Engineer: How can an antibody grip a surface where greasy side chains sit among acidic and polar ones? That is the problem at this site on the bacterial toxin YoeB.

The target sequence is MKLPRNVFENPKIIDFLEKRNLLKQYKKSKKKLLSSEVGGLDFKEREPKKSGIYSFRINKQFRVFGFFDEQNDFIISEINNHQN

The starting antibody Fv is VH: QVQLTESGPGLVAPSQSLSITCTVSGFSRTYIWDHWVRQPPGKGLEWLVVIWDNGKKYYNSALKSRLSISKDNSKSQVFLKMNSLQTDDTAMYYCARLLGMRYWGQGTTLTVSS VL: DIELTQSPATLSVTPGDSVSLSCRASQSVGYAMHWYQQKSHESPRLLIKYASSLMSGIPSRFSGSGSGTDFTLSINSVETEDFGMYFCQQSNSDKVTFGGGTKLEIK

Co-folded model of the target and the binder:
């Protein structure tokens, strides 16, 4: 499994999380990913195959999406409500 | 090896329009941010515009009315258009890629002269 | 728009000196601040991303620190190849901005 060296957020991800009271849950999931404790995160590459887009869960409703750069840092570019 | 190359007209008269193309090679990722940045002679860097991988575009507020950006992913090209050129638009024009802009072209000089 | 103020505008030093360059944002950018070096007749070069993450191939004498509104680029023991312009850039907003630059020059 490819695991990131660091995780960074693209503009407005933190603002989105704060406005919806998701920042604490996100930080918990981010910490798990960085420590290789990926249970419950559902960290995976999204369809189509070889998209280069990975996602992980921050709770039952929300997932974050991103990609790895050349230094193996994971850049979060989007957050979605999985149910909607 | 990633390479960005700008191509443009070099010399343009005032009131005319600029069209510059950035061609990208060696980059295989689908989720990218492409910027245009300019630098007048002896001055600092001025960000112009970005186009995101999902088509969203964000512009320098002072220049928004004169700028447009588009891209053709099949050709790995990004296009800048700028209208109503004046002499103070004379600058080096760069394309750059990512949020911390890891990749830069060598730049293309635009001179706006009567 | 988020304005970035770099200080000093010019910094004159002798090789071997250690220096700090300041960048202040008009509002918080979290850690979404990046530093560039630009030598004469060259394109900018990304040194540090996200306040403190050193890019591959950049000498370890460069380091970055800060968050929110106050950021610092430090160079321990300046070498002759370090002279040139330094720019900060934020990416916390959809609209990117650069600081005005600091010129690092030989004393």
């Amino acid at each position: 499994m490819k695991l990131p060296r660091n995780v960074f957020e693209n503009p407005k991800i933190i603002d989105f999380l704060e406005k919806r009271n998701l920042l604490k849950q996100y930080k918990k999931s981010k910490k798990k990913l960085l420590s290789s404790e990926v249970g419950g995160l559902d960290f995976k590459e999204r369809e189509p195959k070889k998209s280069g887009i990975y996602s992980f869960r921050i709770n039952k409703q929300f997932r974050v999406f991103g990609f790895f750069d050349e230094q193996n840092d994971f850049i979060i570019s989007e957050i979605n409500n999985h149910q909607n | 090896q990633v390479q960005l190359t700008e191509s443009g007209p070099g010399l343009v008269a005032p009131s005319q329009s600029l069209s510059i193309t950035c061609t990208v090679s060696g980059f295989s990722r689908t989720y990218i941010w492409d910027h245009w940045v300019r630098q007048p002679p002896g001055k600092g860097l001025e960000w112009l515009v970005v186009i995101w991988d999902n088509g969203k575009k964000y512009y320098n507020s002072a220049l928004k009315s004169r700028l447009s950006i588009s891209k053709d992913n099949s050709k790995s090209q990004v296009f800048l258009k700028m209208n109503s050129l004046q002499t103070d638009d004379t600058a080096m024009y760069y394309c750059a890629r990512l949020l911390g802009m890891r990749y830069w072209g060598q730049g293309t000089t635009l001179t706006v002269s009567s | 728009d988020i304005e970035l103020t770099q200080s000093p505008a010019t910094l004159s030093v002798t090789p071997g000196d250690s220096v700090s360059l300041s960048c202040r944002a008009s509002q918080s950018v979290g850690y979404a601040m990046h530093w560039y070096q630009q030598k004469s007749h060259e394109s900018p070069r990304l040194l540090i991303k996200y306040a403190s993450s050193l890019m591959s191939g950049i000498p370890s004498r460069f380091s970055g620190s800060g968050s929110g509104t106050d950021f610092t680029l430090s160079i321990n023991s300046v070498e002759t190849e370090d002279f040139g312009m330094y720019f900060c850039q934020q990416s916390n907003s959809d609209k990117v901005t650069f600081g005005g630059g600091t010129k690092l020059e030989i004393k």

Analyst: It needs to cover the hydrophobic groups without stranding the polar ones. All structures and outcomes here are computed, not measured. H: and L: mark the antibody's heavy and light chains, each numbered sequentially, and unprefixed residues belong to the target.

Engineer: Each candidate is compared with the parent, the best design so far. What does L:Y50F do in CDR-L2?

Analyst: It ranks worse. The tyrosine packs against F8, and with phenylalanine the complex cannot be placed reliably. Only a hydroxyl is removed, and it has no evident hydrogen bond, so the contacts leave this unexplained.

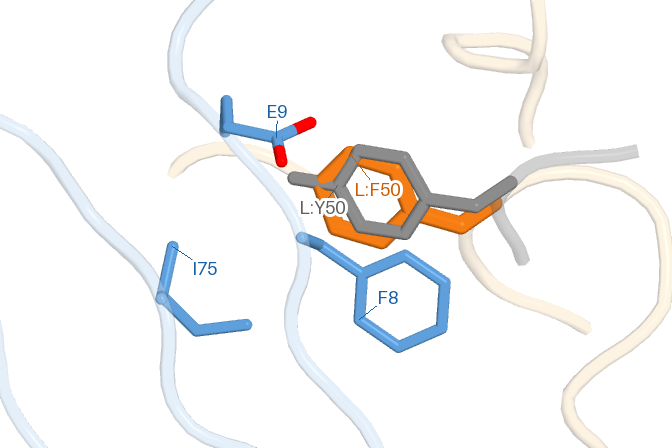
L:Y50F beside F8, E9 and I75, with the old side chain gray, the new one orange and target residues blue. Throughout, dashed lines are the polar contacts of just the one model drawn; the text goes by what most predictions agree on, which may be fewer bonds.

Engineer: And H:R29V, in CDR-H1?

Analyst: The edit is predicted to be harmless, but no gain, so arginine stays. Valine gives up a hydrogen bond to the F68 backbone and finds no lasting contact, suggesting that bond contributes little.

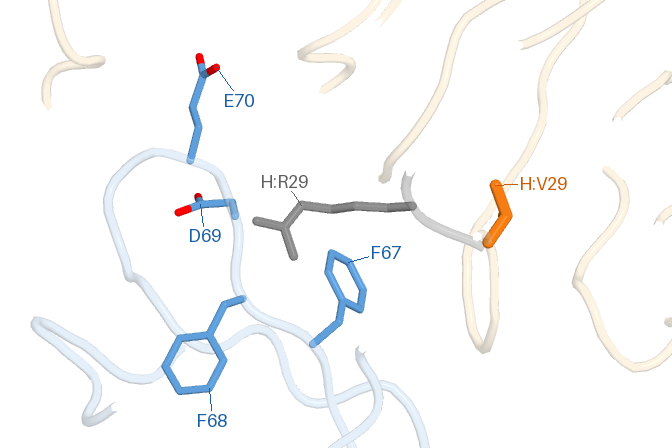
H:R29V near F67, F68, D69 and E70.

Engineer: What about H:Y31K+H:W33F in the same loop?

Analyst: The pair is predicted to weaken binding. In the parent, H:Y31 rests on I53 and F67, and H:W33 on F67 and S77, while the candidate has no dependable pose. A charge and a smaller ring may cover this hydrophobic patch poorly, but neither can be blamed separately.

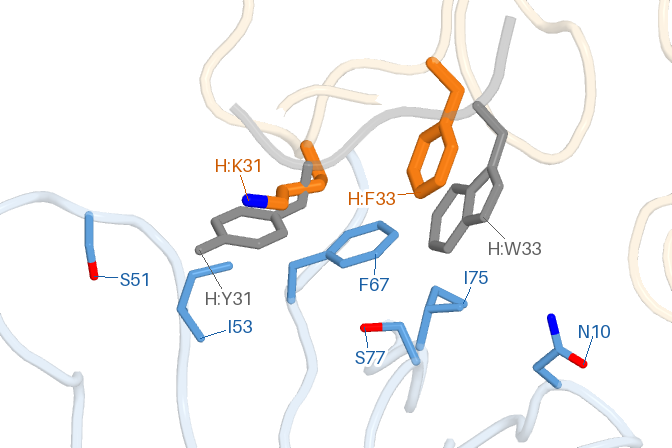
H:Y31K+H:W33F with I53, F67, I75 and S77.

Engineer: How does L:A32Y fare in CDR-L1?

Analyst: It ranks far better and becomes the parent. Alanine has no steady contact, whereas tyrosine packs on E9 and P11 and hydrogen-bonds to both the side chain and backbone of E9. That added reach apparently outweighs losing the H:T30 bond to the S51 backbone and the L:D94 packing on K12.

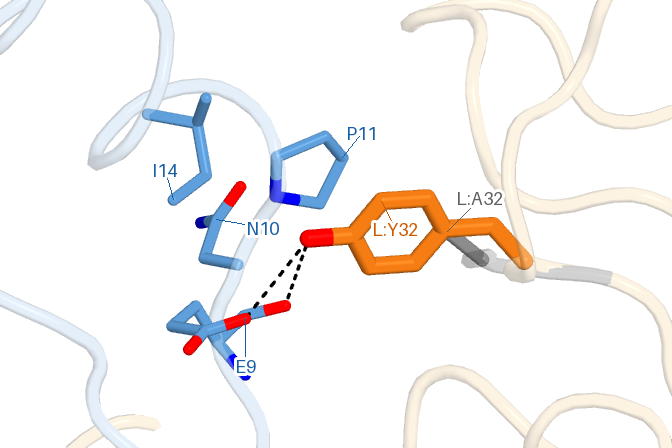
L:A32Y beside E9, N10, P11 and I14.

Engineer: What happens with H:W52R in CDR-H2?

Analyst: This is predicted to be harmful. Tryptophan lies against N10 and K12, and arginine replaces that packing with a positive charge near the lysine, probably a poor trade. H:Y31 also loses its hydrogen bond to E78.

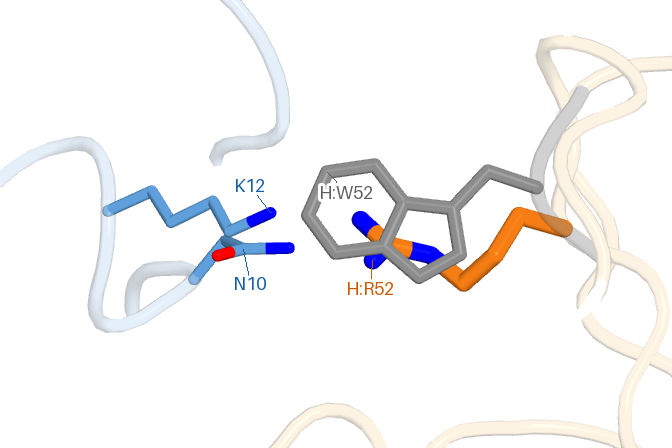
H:W52R next to N10 and K12.

Engineer: And H:Y31L?

Analyst: It is predicted to be tolerated, ranking about level, and the parent stays. Tyrosine here touches I53, F67, S77 and E78, hydrogen-bonding to the last. Leucine keeps only I53, so the ring and hydroxyl seem dispensable.

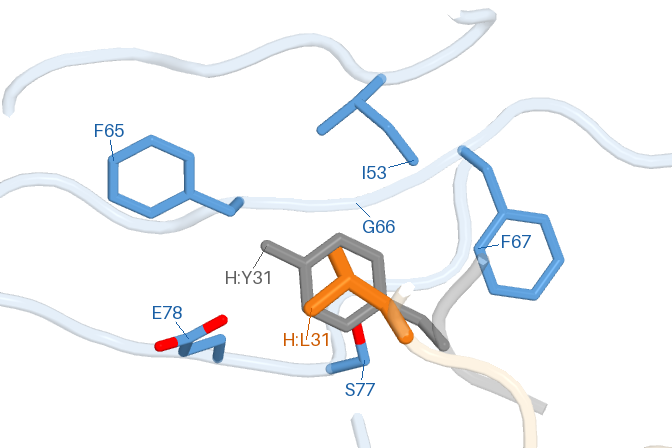
H:Y31L among I53, F65, F67, S77 and E78.

Engineer: What does H:Y31L+L:M55Q give?

Analyst: The combination is expected to enhance affinity, and both edits carry forward. Leucine now packs on I53, F65, F67 and E78. In CDR-L2, methionine only leans on Q71, while glutamine's amide hydrogen-bonds to E70 and Q71, and the L:S56 backbone gains a bond to Q71. Since leucine alone is neutral, glutamine probably drives the gain, though the two may cooperate.

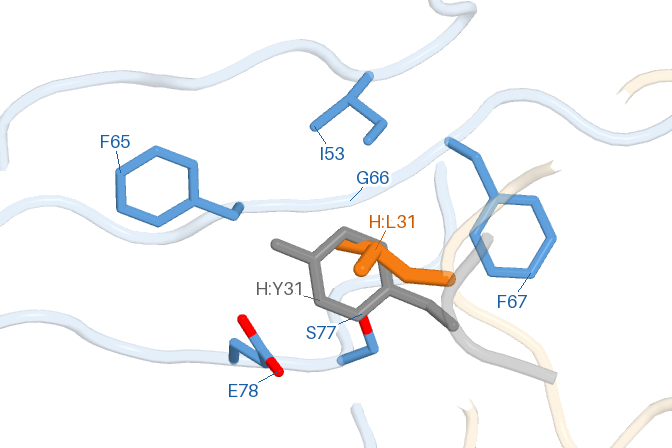
H:Y31L in the paired candidate, with I53, F65, F67 and E78.

Engineer: How about H:D53H in CDR-H2?

Analyst: Predicted to be helpful, it joins the parent. Aspartate has no stable partner, while histidine packs against E78 and hydrogen-bonds to it. A hydrogen-bond donor plausibly suits that glutamate better than another acid does.

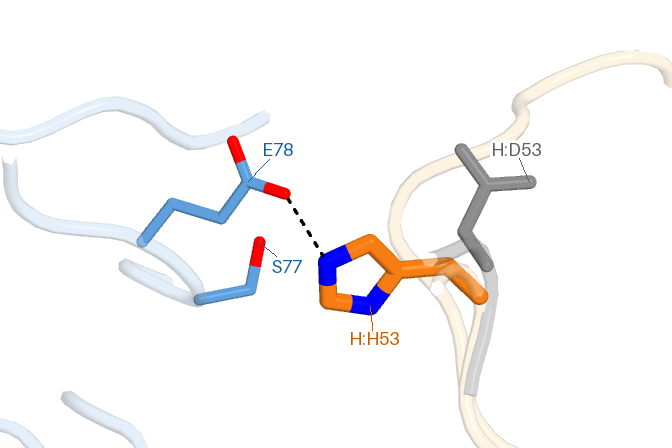
H:D53H near S77 and E78.

Engineer: What does H:W52R do on this parent?

Analyst: It ranks far worse. The tryptophan's packing on N10 and K12 shrinks to a graze of N10, while H:L99 loses its packing on N10 and H:R102 its packing on E70. The broad ring seems to provide support that a flexible, charged chain cannot.

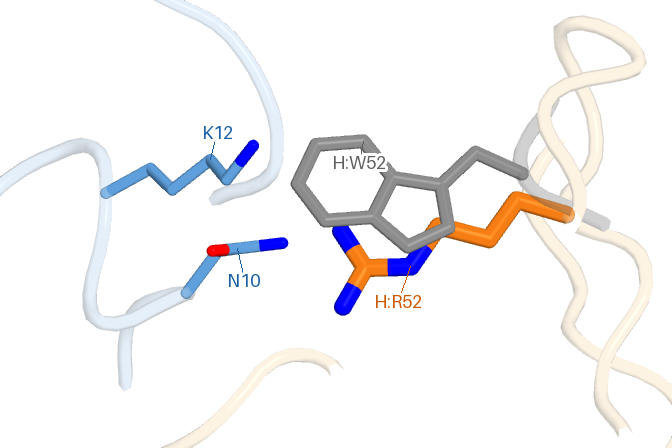
H:W52R on the updated parent, with N10 and K12.

Engineer: And H:L98N+L:S91P, in the two CDR3 loops?

Analyst: Together they are predicted to be damaging. Leucine packs on F67, which asparagine hardly reaches, and proline, like serine, only brushes P11. H:I32 also leaves F67, and H:W33 leaves N10 and I75. Thinner hydrophobic cover is a plausible cause, but the proline may contribute too.

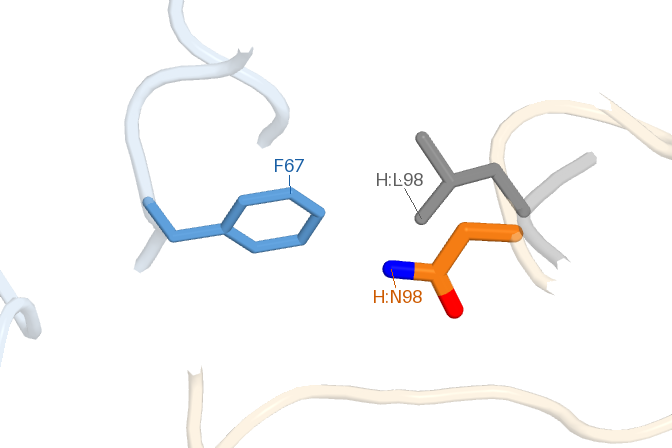
H:L98N, one edit of the pair, beside F67.

Engineer: What comes of L:Y50N?

Analyst: It is expected to reduce affinity. Asparagine still packs on F8, but L:K49 and L:L54 lose hydrogen bonds to Q71, and L:Q55 loses its bond to E70. As phenylalanine also ranks worse, the whole tyrosine may be needed to seat this loop.

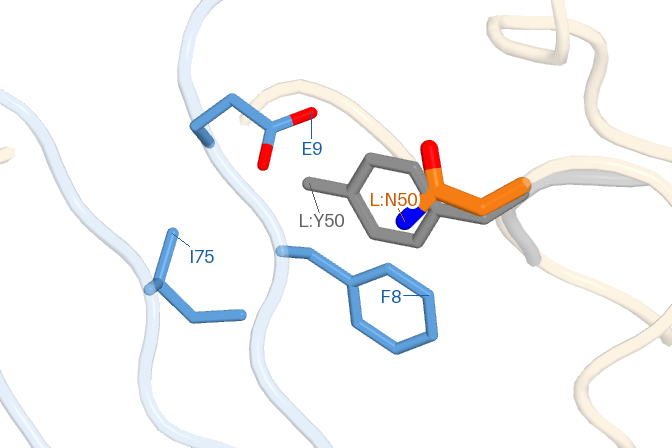
L:Y50N with F8, E9 and I75.

Engineer: And L:Y31P+L:S56L?

Analyst: That candidate ranks worse. Proline drops the tyrosine's packing on F8 and hydrogen bond to E9, and L:Y32 loses its bond to the E9 backbone. Leucine preserves the serine's packing and backbone bond to Q71. The contacts point toward the proline, though the pair cannot prove it.

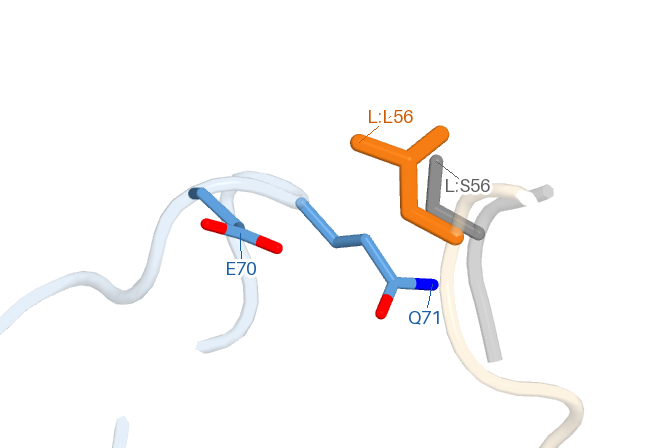
L:S56L, one edit of the pair, near E70 and Q71.

Engineer: What about H:L31I?

Analyst: It is predicted to weaken binding greatly. Isoleucine keeps I53, G66 and F67 but exchanges F65 for S77. H:I32 comes off F67, and H:W33 off N10 and I75. Unlike leucine and tyrosine, isoleucine branches next to the backbone, which may shift the loop.

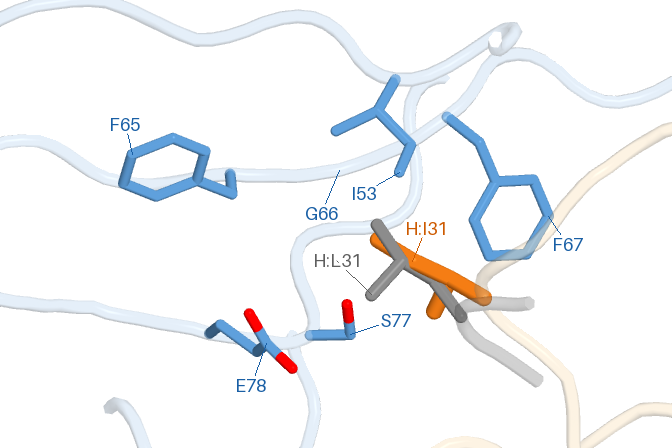
H:L31I among I53, F65, G66, F67 and S77.

Engineer: How does L:Y32F do?

Analyst: It ranks far worse. Tyrosine hydrogen-bonds to E9 and rests on P11, but phenylalanine yields no trustworthy pose. Since only the hydroxyl differs, its bonding to E9 appears central.

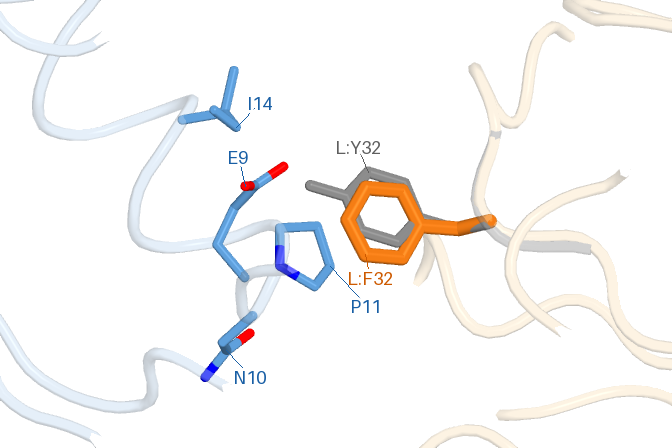
L:Y32F laid onto the parent's pose, with E9, N10, P11 and I14.

Engineer: And L:Y31Q?

Analyst: The edit is expected to reduce affinity sharply. Glutamine keeps neither the F8 packing nor the E9 bond, and L:Q55 and L:S56 lose hydrogen bonds to Q71. Like proline, it seems unable to replace a ring that presents a polar tip.

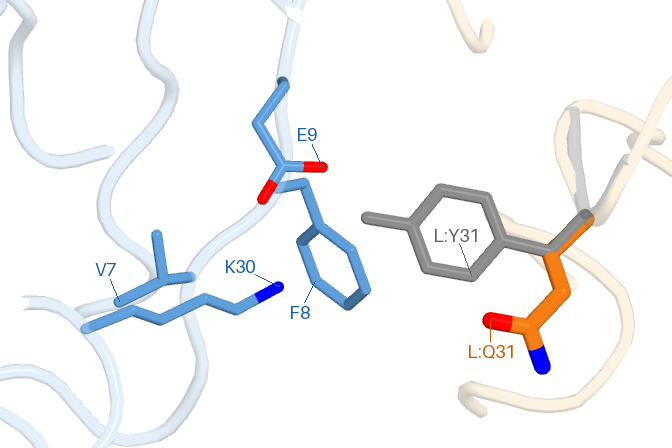
L:Y31Q near V7, F8, E9 and K30.

Engineer: Which design is best overall?

Analyst: The one carrying L:A32Y+H:Y31L+L:M55Q+H:D53H. It ranks far better than the start, and its interface is predicted with confidence.

Its sequence is VH: QVQLTESGPGLVAPSQSLSITCTVSGFSRTLIWDHWVRQPPGKGLEWLVVIWHNGKKYYNSALKSRLSISKDNSKSQVFLKMNSLQTDDTAMYYCARLLGMRYWGQGTTLTVSS VL: DIELTQSPATLSVTPGDSVSLSCRASQSVGYYMHWYQQKSHESPRLLIKYASSLQSGIPSRFSGSGSGTDFTLSINSVETEDFGMYFCQQSNSDKVTFGGGTKLEIK

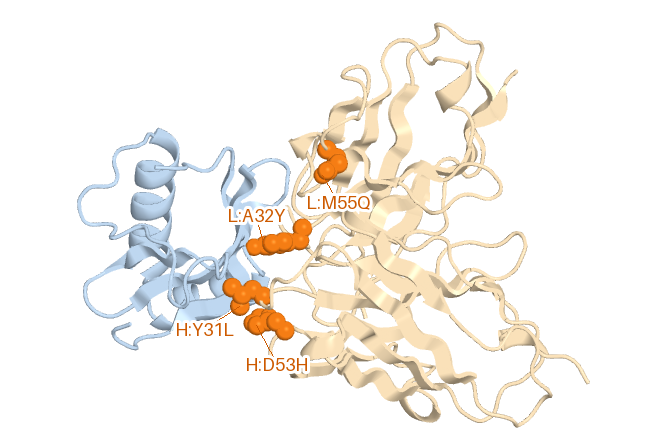
The final complex, with the target pale blue, the binder pale orange and side chains that differ from the start as orange spheres.

Engineer: So what does this target want from a binder?

Analyst: The predictions favor tyrosines at L:31, L:32 and L:50 around F8, E9 and P11, and tryptophan at H:52 against N10 and K12. The F67 patch takes hydrophobic cover from H:L31, H:I32, H:W33 and H:L98. Polar donors suit the acidic positions, with glutamine at L:55 for E70 and Q71, and histidine at H:53 for E78. Salt bridges join H:R102 to E70, L:K49 to D69 and D73, and L:D94 to K12, though no edit probes them directly.

The predictions argue against removing the hydroxyl at L:32 or L:50, replacing the ring at L:31 or L:50 with an amide, putting arginine at H:52, or using isoleucine at H:31, where shape seems to matter as much as hydrophobicity.